Side-chain changes in a minibinder against a Methylococcaceae plasmid stabilization protein

The target was a plasmid stabilization protein from Methylococcaceae, or possibly one domain of it: MRQIDFTKSAEKSLRKLAESDQRIAKQIKIKLLALLQEPQPQESLNMVGNPEYLRVRVGKYRIIYRFDDAMLYIVLIAKREIVYEEFARLMAR

The starting design was a 66-residue minibinder: MTKELIKLYKAQKKLIKKLLKIIYKLIKASKDKKEKKALFDSYGDAMDAYHDVAKALKEAEKEEAQ

Predicted starting complex, target first:
């Protein structure tokens, strides 16, 4: 089974959600556990321009991640309204 | 018929992926902040549409197998 790693941004986002909206934080944690077992579920989609990154949806939130044989890397957890622009900013550096 | 619906969903997924590529190119070419924000919003809409079609396809395939 893969191990999971978070960017500082993704870790902070999940910690804040656990404090302010425990229901969505639990749903995100359940999705992350599912991704550890199957990192490319049918509903995932590769990011255009950066195809090693994938995206899945949990309510109003999106999880952008990548993986290899050993690791699942959680890059961003954010609301749909900001996640794609934020990801574009990360990839442009 | 369920088989016809499966074919339509598969075609929709392909079309949405093409749309995503077009929107992405427009985002990269855009020099206007307001336009870029609208394009990211459209990109997000298309990503959500892909997810919904993929989910519907999975359910239609499950029903066809029953």
């Amino acid at each position: 089974m893969r191990q999971i790693d978070f960017t500082k941004s993704a870790e902070k986002s999940l910690r804040k959600l656990a404090e302010s909206d425990q229901r969505i934080a639990k749903q995100i944690k359940i999705k992350l556990l599912a991704l550890l077992q199957e990192p490319q579920p049918q509903e995932s989609l590769n990011m255009v321009g950066n195809p090693e990154y994938l995206r899945v949806r949990v309510g109003k939130y999106r999880i952008i991640y990548r993986f290899d044989d050993a690791m699942l890397y959680i890059v961003l957890i954010a609301k749909r309204e900001i996640v794609y622009e934020e990801f574009a900013r990360l990839m442009a550096r | 018929m369920t088989k016809e619906l499966i074919k339509l969903y598969k075609a929709q997924k392909k079309l949405i992926k093409k749309l995503l590529k077009i929107i992405y190119k427009l985002i990269k070419a855009s020099k206007d902040k307001k336009e870029k924000k609208a394009l990211f919003d459209s990109y997000g809409d298309a990503m959500d549409a892909y997810h919904d079609v993929a989910k519907a396809l999975k359910e239609a395939e499950k029903e066809e197998a029953q």

Every structure described here, and every gain or loss, was computed rather than measured.

The binder sat on the target mainly through its second helix. Its D41, D45, D48 and D52 formed salt bridges with a cluster of target arginines (R55, R57, R62 and R80). Alongside them, binder F40, Y43, M47 and Y50 covered a more hydrophobic surface around target L45, V48 and Y84. Each variant was compared with the parent sequence, meaning the best design up to that point, and all changes were in the binder.

1. The first variant changed Y to H at position 24 and H to E at position 51. Y24 had rested on target V48 and G49, and H51 on target E43 and R57. It scored above the starting design and became the parent sequence. H24 hydrogen-bonded to the backbone of target V48, while E51 kept the old packing and added salt bridges to target R55 and R57. An acid plausibly suited those arginines, though either change could have contributed.

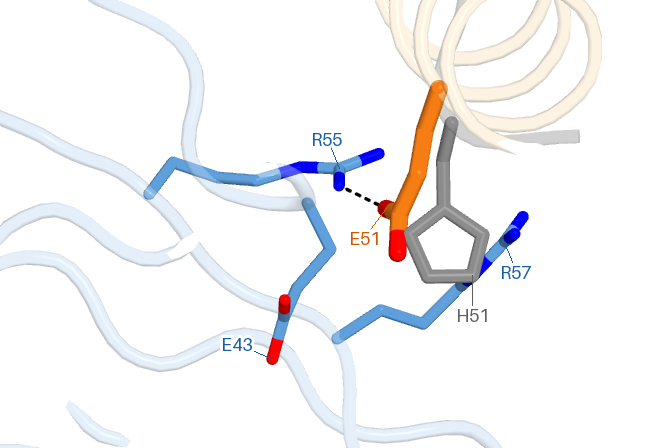
H to E at position 51 beside target E43, R55 and R57, with the old side chain gray, the new one orange and target residues blue. Throughout, dashed lines are the polar contacts of just the one model drawn; the text follows the consensus of the predictions, so the two can differ.

2. Next came K to V at position 21, D to N at position 41 and E to Q at position 51. K21 had grazed target V48, D41 had a backbone hydrogen bond with target R80, and E51 had paired with target R55 and R57. The variant was expected to be a weaker binder. N41 only brushed target R80 and E81, and Q51 replaced the salt bridges with hydrogen bonds. Removing two negative charges near arginines was the likely cost.

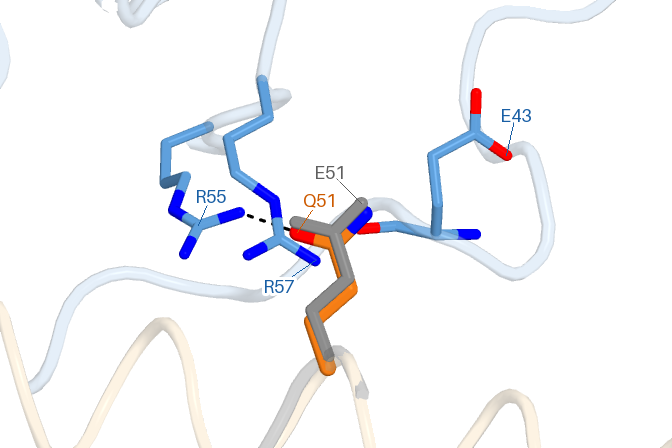
E to Q at position 51, with target E43, R55 and R57.

3. G to F at position 44 was paired with K to N at position 58. G44 had lain just within reach of target R80 and Y84, and K58 against target Q42. This scored far below the parent sequence, and no reliable bound arrangement emerged. A phenyl ring may not have fitted where glycine sat, although that change was not tested alone.

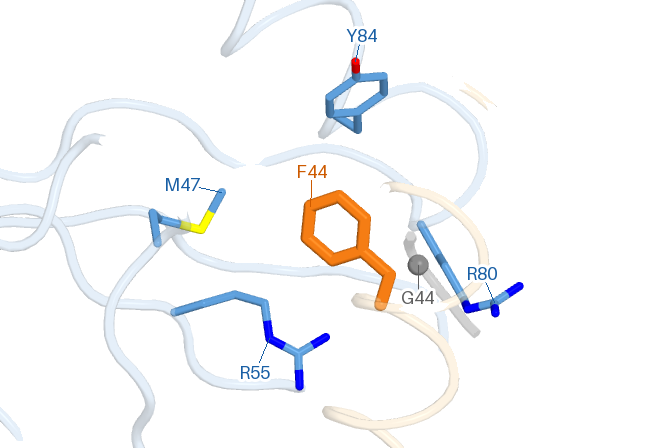
G to F at position 44, with target M47, R55, R80 and Y84.

4. This variant combined F to Y at position 40, E to H at position 51 and A to Q at position 65. F40 had packed against target Y84, E85 and A88, E51 had held its salt bridges, and A65 had no lasting contact. Much weaker binding was predicted, and the binder could not be placed with confidence. The starting design had docked with H51, which cast some suspicion on the added hydroxyl at position 40.

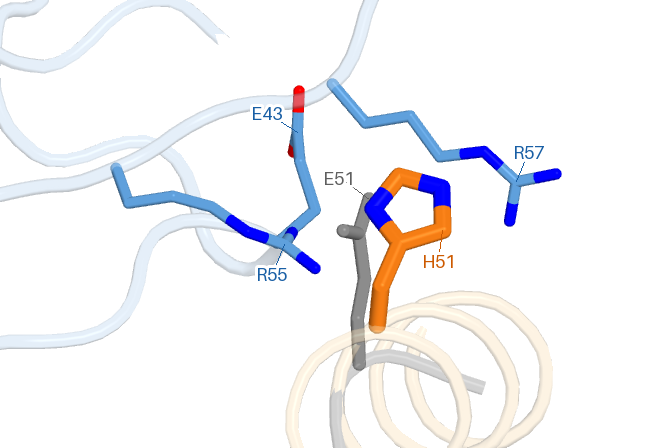
E to H at position 51, near target E43, R55 and R57.

5. The changes were H to E at position 24 and K to Q at position 58. H24 had hydrogen-bonded to the backbone of target V48, and K58 had leaned on target Q42. The pair scored below the parent sequence. E24 bonded to the backbone of target G49 instead, Q58 still met target Q42, and binder K21 settled against target V48. These contacts did not clearly explain the drop.

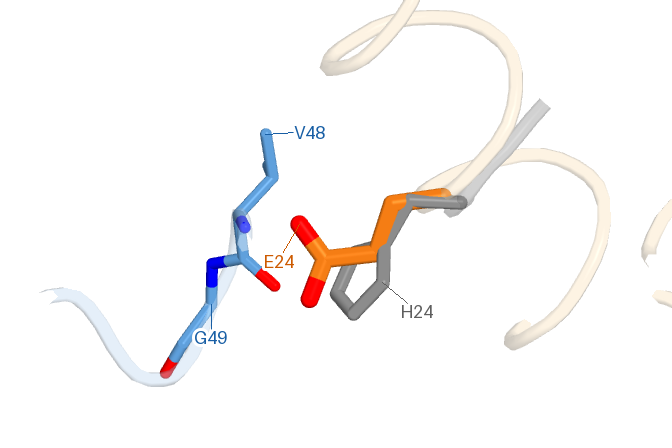
H to E at position 24, with target V48 and G49.

6. F to M at position 40 came with D to L at position 45. F40 had covered target Y84, E85 and A88, while D45 had formed a salt bridge with target R80. The result fell far below the parent sequence, with no dependable model of the complex. Leucine could not supply the charge, and flexible methionine may have been a poor substitute for a flat ring.

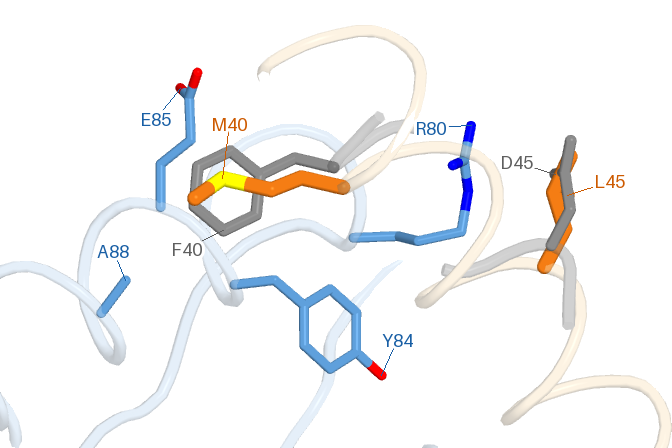
F to M at position 40 and D to L at position 45, with target R80, Y84, E85 and A88.

7. F to K at position 40 and M to T at position 47 altered two residues touching target Y84; binder M47 had also reached target L45 and R55. A far weaker binder was expected, and its placement was uncertain. Both changes made hydrophobic contact residues more polar, which probably undermined the packing.

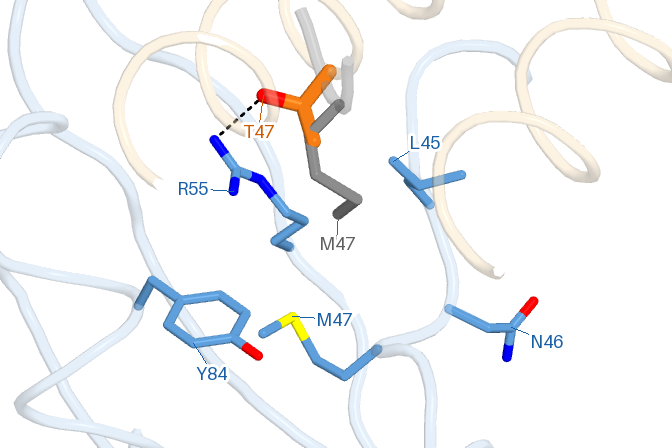
M to T at binder position 47, with target L45, N46, M47, R55 and Y84.

8. Y to I at position 43 accompanied D to E at position 52. Y43 had packed against target V48 and Y84 and hydrogen-bonded to the V48 backbone, while D52 had paired with target R57. The variant scored far below the parent sequence and gave no trustworthy complex. Glutamate preserved the charge, so losing the tyrosine seemed the likelier cause, though the longer acid could also have mattered.

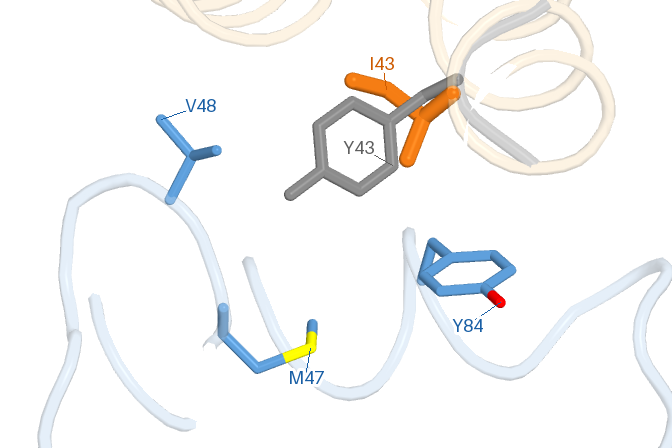
Y to I at position 43, with target M47, V48 and Y84.

9. Here the changes were Y to F at position 43 and M to T at position 47. Between them, the old residues had contacted target L45, V48, R55 and Y84. Predicted binding was weaker. F43 kept target Y84 but lost V48, suggesting that the tyrosine hydroxyl had helped position the ring. T47 still packed and made hydrogen bonds to target R55 and Y84. Threonine thus allowed docking here, which pointed toward K40 as a problem in variant 7.

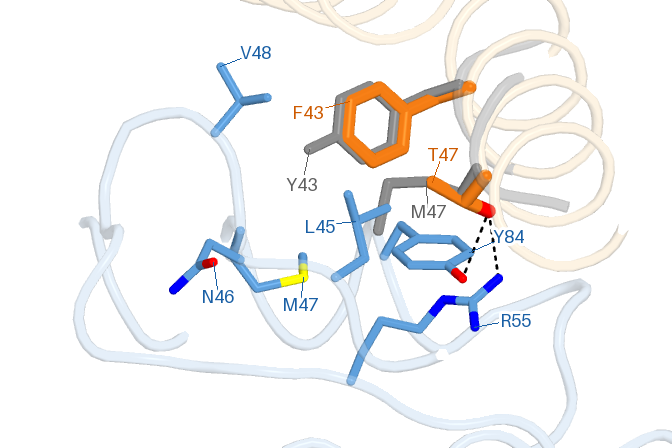
M to T at position 47 and Y to F at position 43, with target L45, N46, M47, V48, R55 and Y84.

10. K to E at position 17, G to Q at position 44 and Y to V at position 50 went in together. K17 had skimmed target L45, Y50 had packed against it, and G44 had lightly touched target R80 and Y84. This scored far below the parent sequence, leaving the binding geometry unresolved. As in variant 3, crowding at position 44 was plausible but unproven.

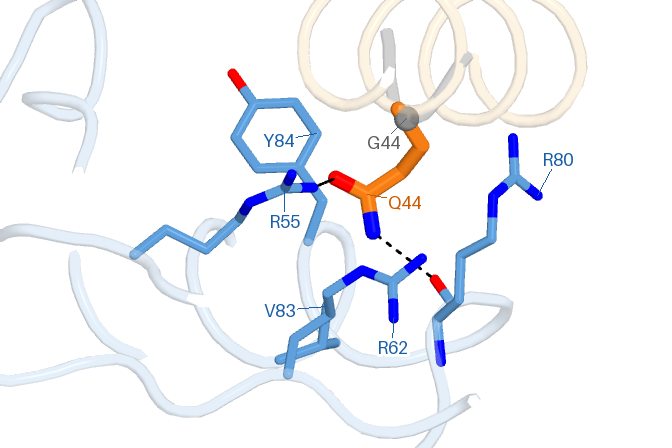
G to Q at position 44, with target R55, R62, R80, V83 and Y84.

11. K to V at position 21 was combined with K to R at position 58. The lysines had respectively grazed target V48 and rested on target Q42. The variant scored far above the parent sequence, and both changes were carried forward. V21 remained peripheral, whereas R58 hydrogen-bonded to both the side chain and backbone of target Q42. A close approach between the positive charges of binder K55 and target R57 also disappeared. Arginine's multiple hydrogen-bond donors offered a likely explanation, but its effect was not separated from valine's.

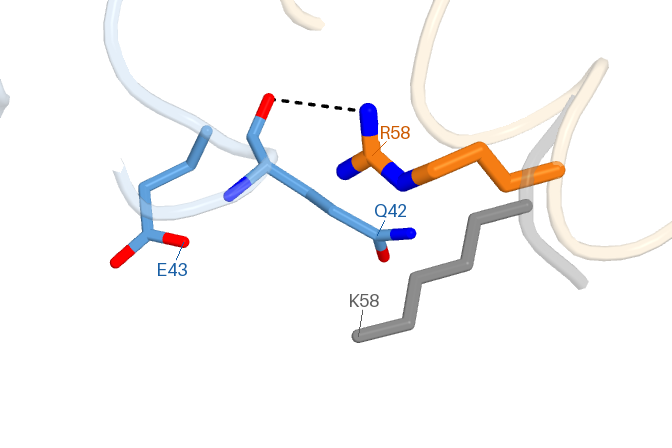
K to R at position 58, with target Q42 and E43.

12. This variant carried F to R at position 40, Y to I at position 43 and R to Y at position 58. Both old rings had packed against target Y84, and R58 had bonded to target Q42. It was expected to bind much more weakly, and no convincing docked structure was found. Disturbing three contact points at once was probably too much.

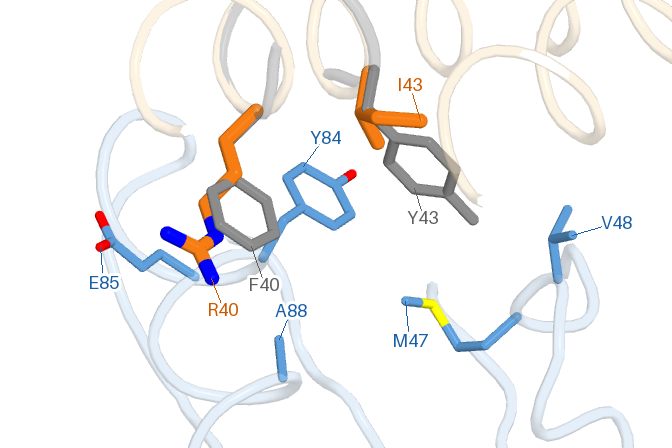
F to R at position 40 and Y to I at position 43, laid onto the earlier design's pose, with target M47, V48, Y84, E85 and A88.

13. Y to E at position 50 came with A to L at position 56 and E to A at position 64. Only Y50 had made a steady contact, with target L45. Scoring above the parent sequence, this variant replaced it. E50 still lay against target L45, the other two made no lasting contact, and binder D41 lost its backbone hydrogen bond with target R80. The contacts left the gain unexplained, although another acid near the arginines or the better helix-forming tendency of glutamate over tyrosine might have helped.

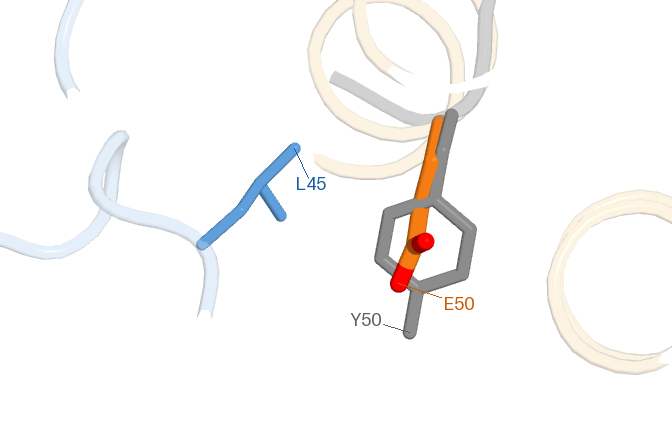
Y to E at position 50, with target L45.

14. The next changes were F to I at position 40 and E to D at position 51. F40 had spanned target Y84, E85 and A88, and E51 had bridged target R55 and R57. A much weaker binder was predicted. I40 no longer reached target A88, and D51 paired with target R55 and R62. Binder E50 gained a salt bridge to target R55 while binder D48 lost one, and binder Y43 and M47 each lost some packing. The shorter side chains appeared to shift the whole interface.

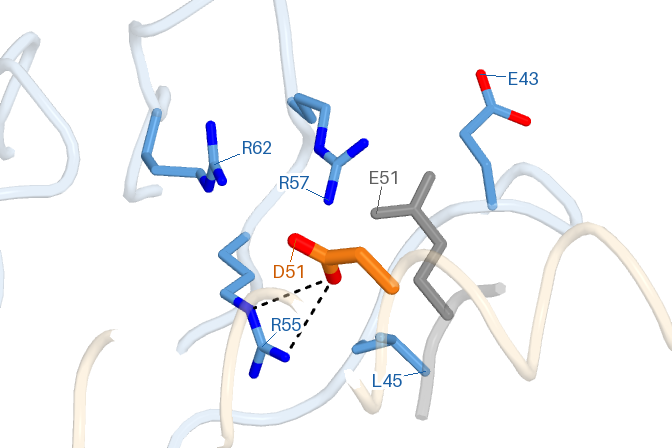
E to D at position 51, with target E43, L45, R55, R57 and R62.

15. Y to H at position 43 and M to I at position 47 replaced residues that had covered target L45, V48, R55 and Y84. The variant scored far below the parent sequence, without a credible bound structure. Histidine may have been too short for tyrosine's hydrogen bond, and branched isoleucine may have fitted less well than methionine.

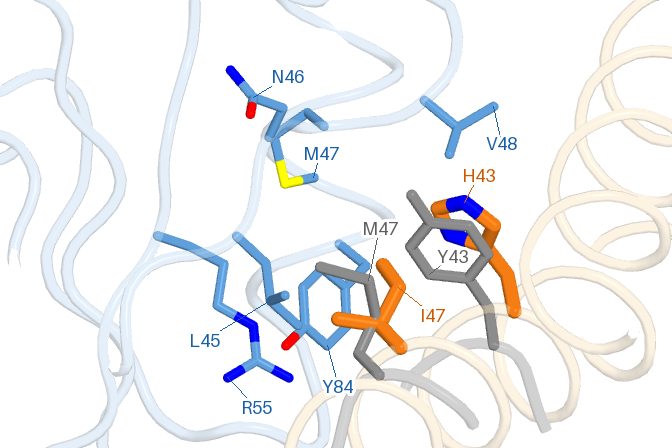
M to I at position 47 and Y to H at position 43, with target L45, N46, M47, V48, R55 and Y84.

16. Y to M at position 43 was joined by D to Q at position 45. Y43 had bonded to the backbone of target V48, and D45 had paired with target R80. This was expected to be a weaker binder. M43 kept the packing without the hydrogen bond, Q45 made no steady contact, and binder D48 lost its salt bridges to target R55 and R57. New contacts from binder L20 and H24 apparently did not compensate.

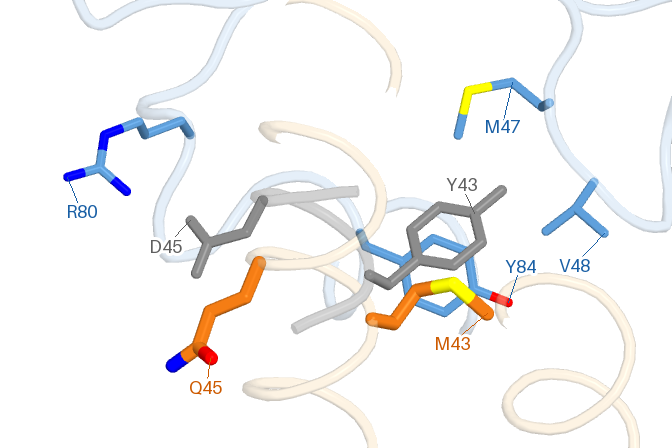
Y to M at position 43 and D to Q at position 45, with target M47, V48, R80 and Y84.

17. F to Y at position 40 was tried with E to R at position 51. F40 had sat on target Y84, E85 and A88, and E51 had paired with target R55 and R57. The score was far below that of the parent sequence, and the docking was uncertain. Repulsion between arginines was a likely factor, possibly compounded by the hydroxyl at position 40.

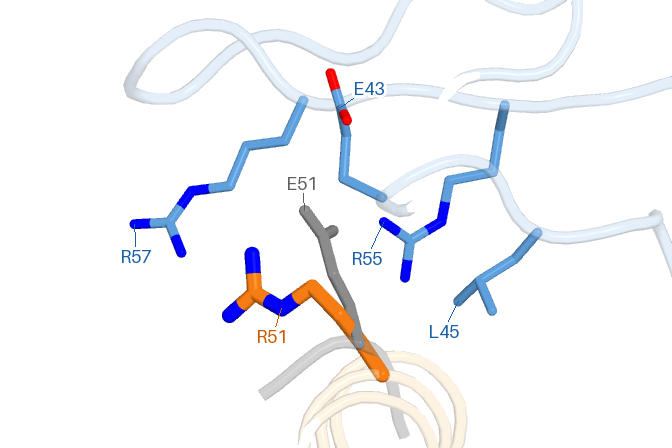
E to R at position 51, with target E43, L45, R55 and R57.

18. L to Y at position 20, where leucine had only brushed target V48, accompanied E to R at position 51, the partner of target R55 and R57. Predicted binding was again far weaker, with no reliable placement. Binder F40 was intact this time, strengthening the case against the charge reversal, though Y20 could have contributed.

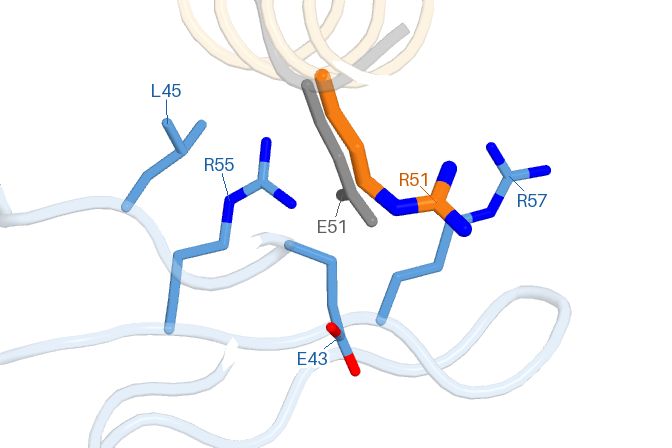
E to R at position 51, shown among target E43, L45, R55 and R57.

19. H to Y at position 24 was paired with E to F at position 51. H24 had rested on target V48, and E51 had held its salt bridges to target R55 and R57. This scored far below the parent sequence, and the complex could not be modelled confidently. Since the starting design had docked with Y24, the bulky, uncharged F51 was the stronger suspect.

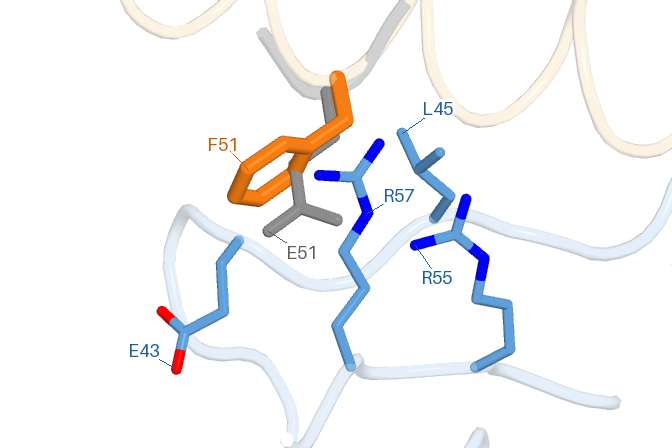
E to F at position 51, with target E43, L45, R55 and R57.

The best design overall was variant 13, which scored far above the start and had a confidently predicted interface. It carried V21, H24, E50, E51, L56, R58 and A64: MTKELIKLYKAQKKLIKKLLVIIHKLIKASKDKKEKKALFDSYGDAMDAEEDVAKLLREAEKEAAQ

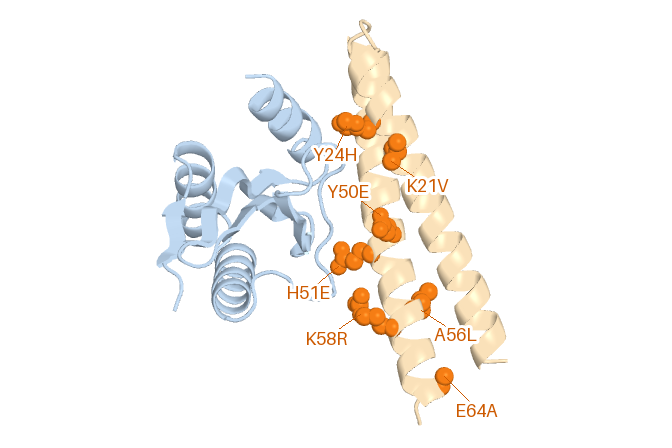
The whole final complex, with the target pale blue, the binder pale orange and side chains that differ from the start as orange spheres.

The predictions favored an acidic helix face against the target's arginines. Binder D45 paired with target R80, binder D48 with the whole cluster, binder E51 with target R55 and R57, and binder D52 with target R57. Beside that face, they favored binder F40, Y43 and M47 packed around target Y84, with the tyrosine bonding to the backbone of target V48. At the edges, the preferred design had binder H24 on target V48 and binder R58 hydrogen-bonded to target Q42.

The predictions argued against replacing F40, Y43 or M47, putting a large side chain at position 44, removing the charge at position 45, or making position 51 shorter, neutral or positive. Because every variant carried several changes, these preferences were inferred from recurring patterns rather than established one residue at a time.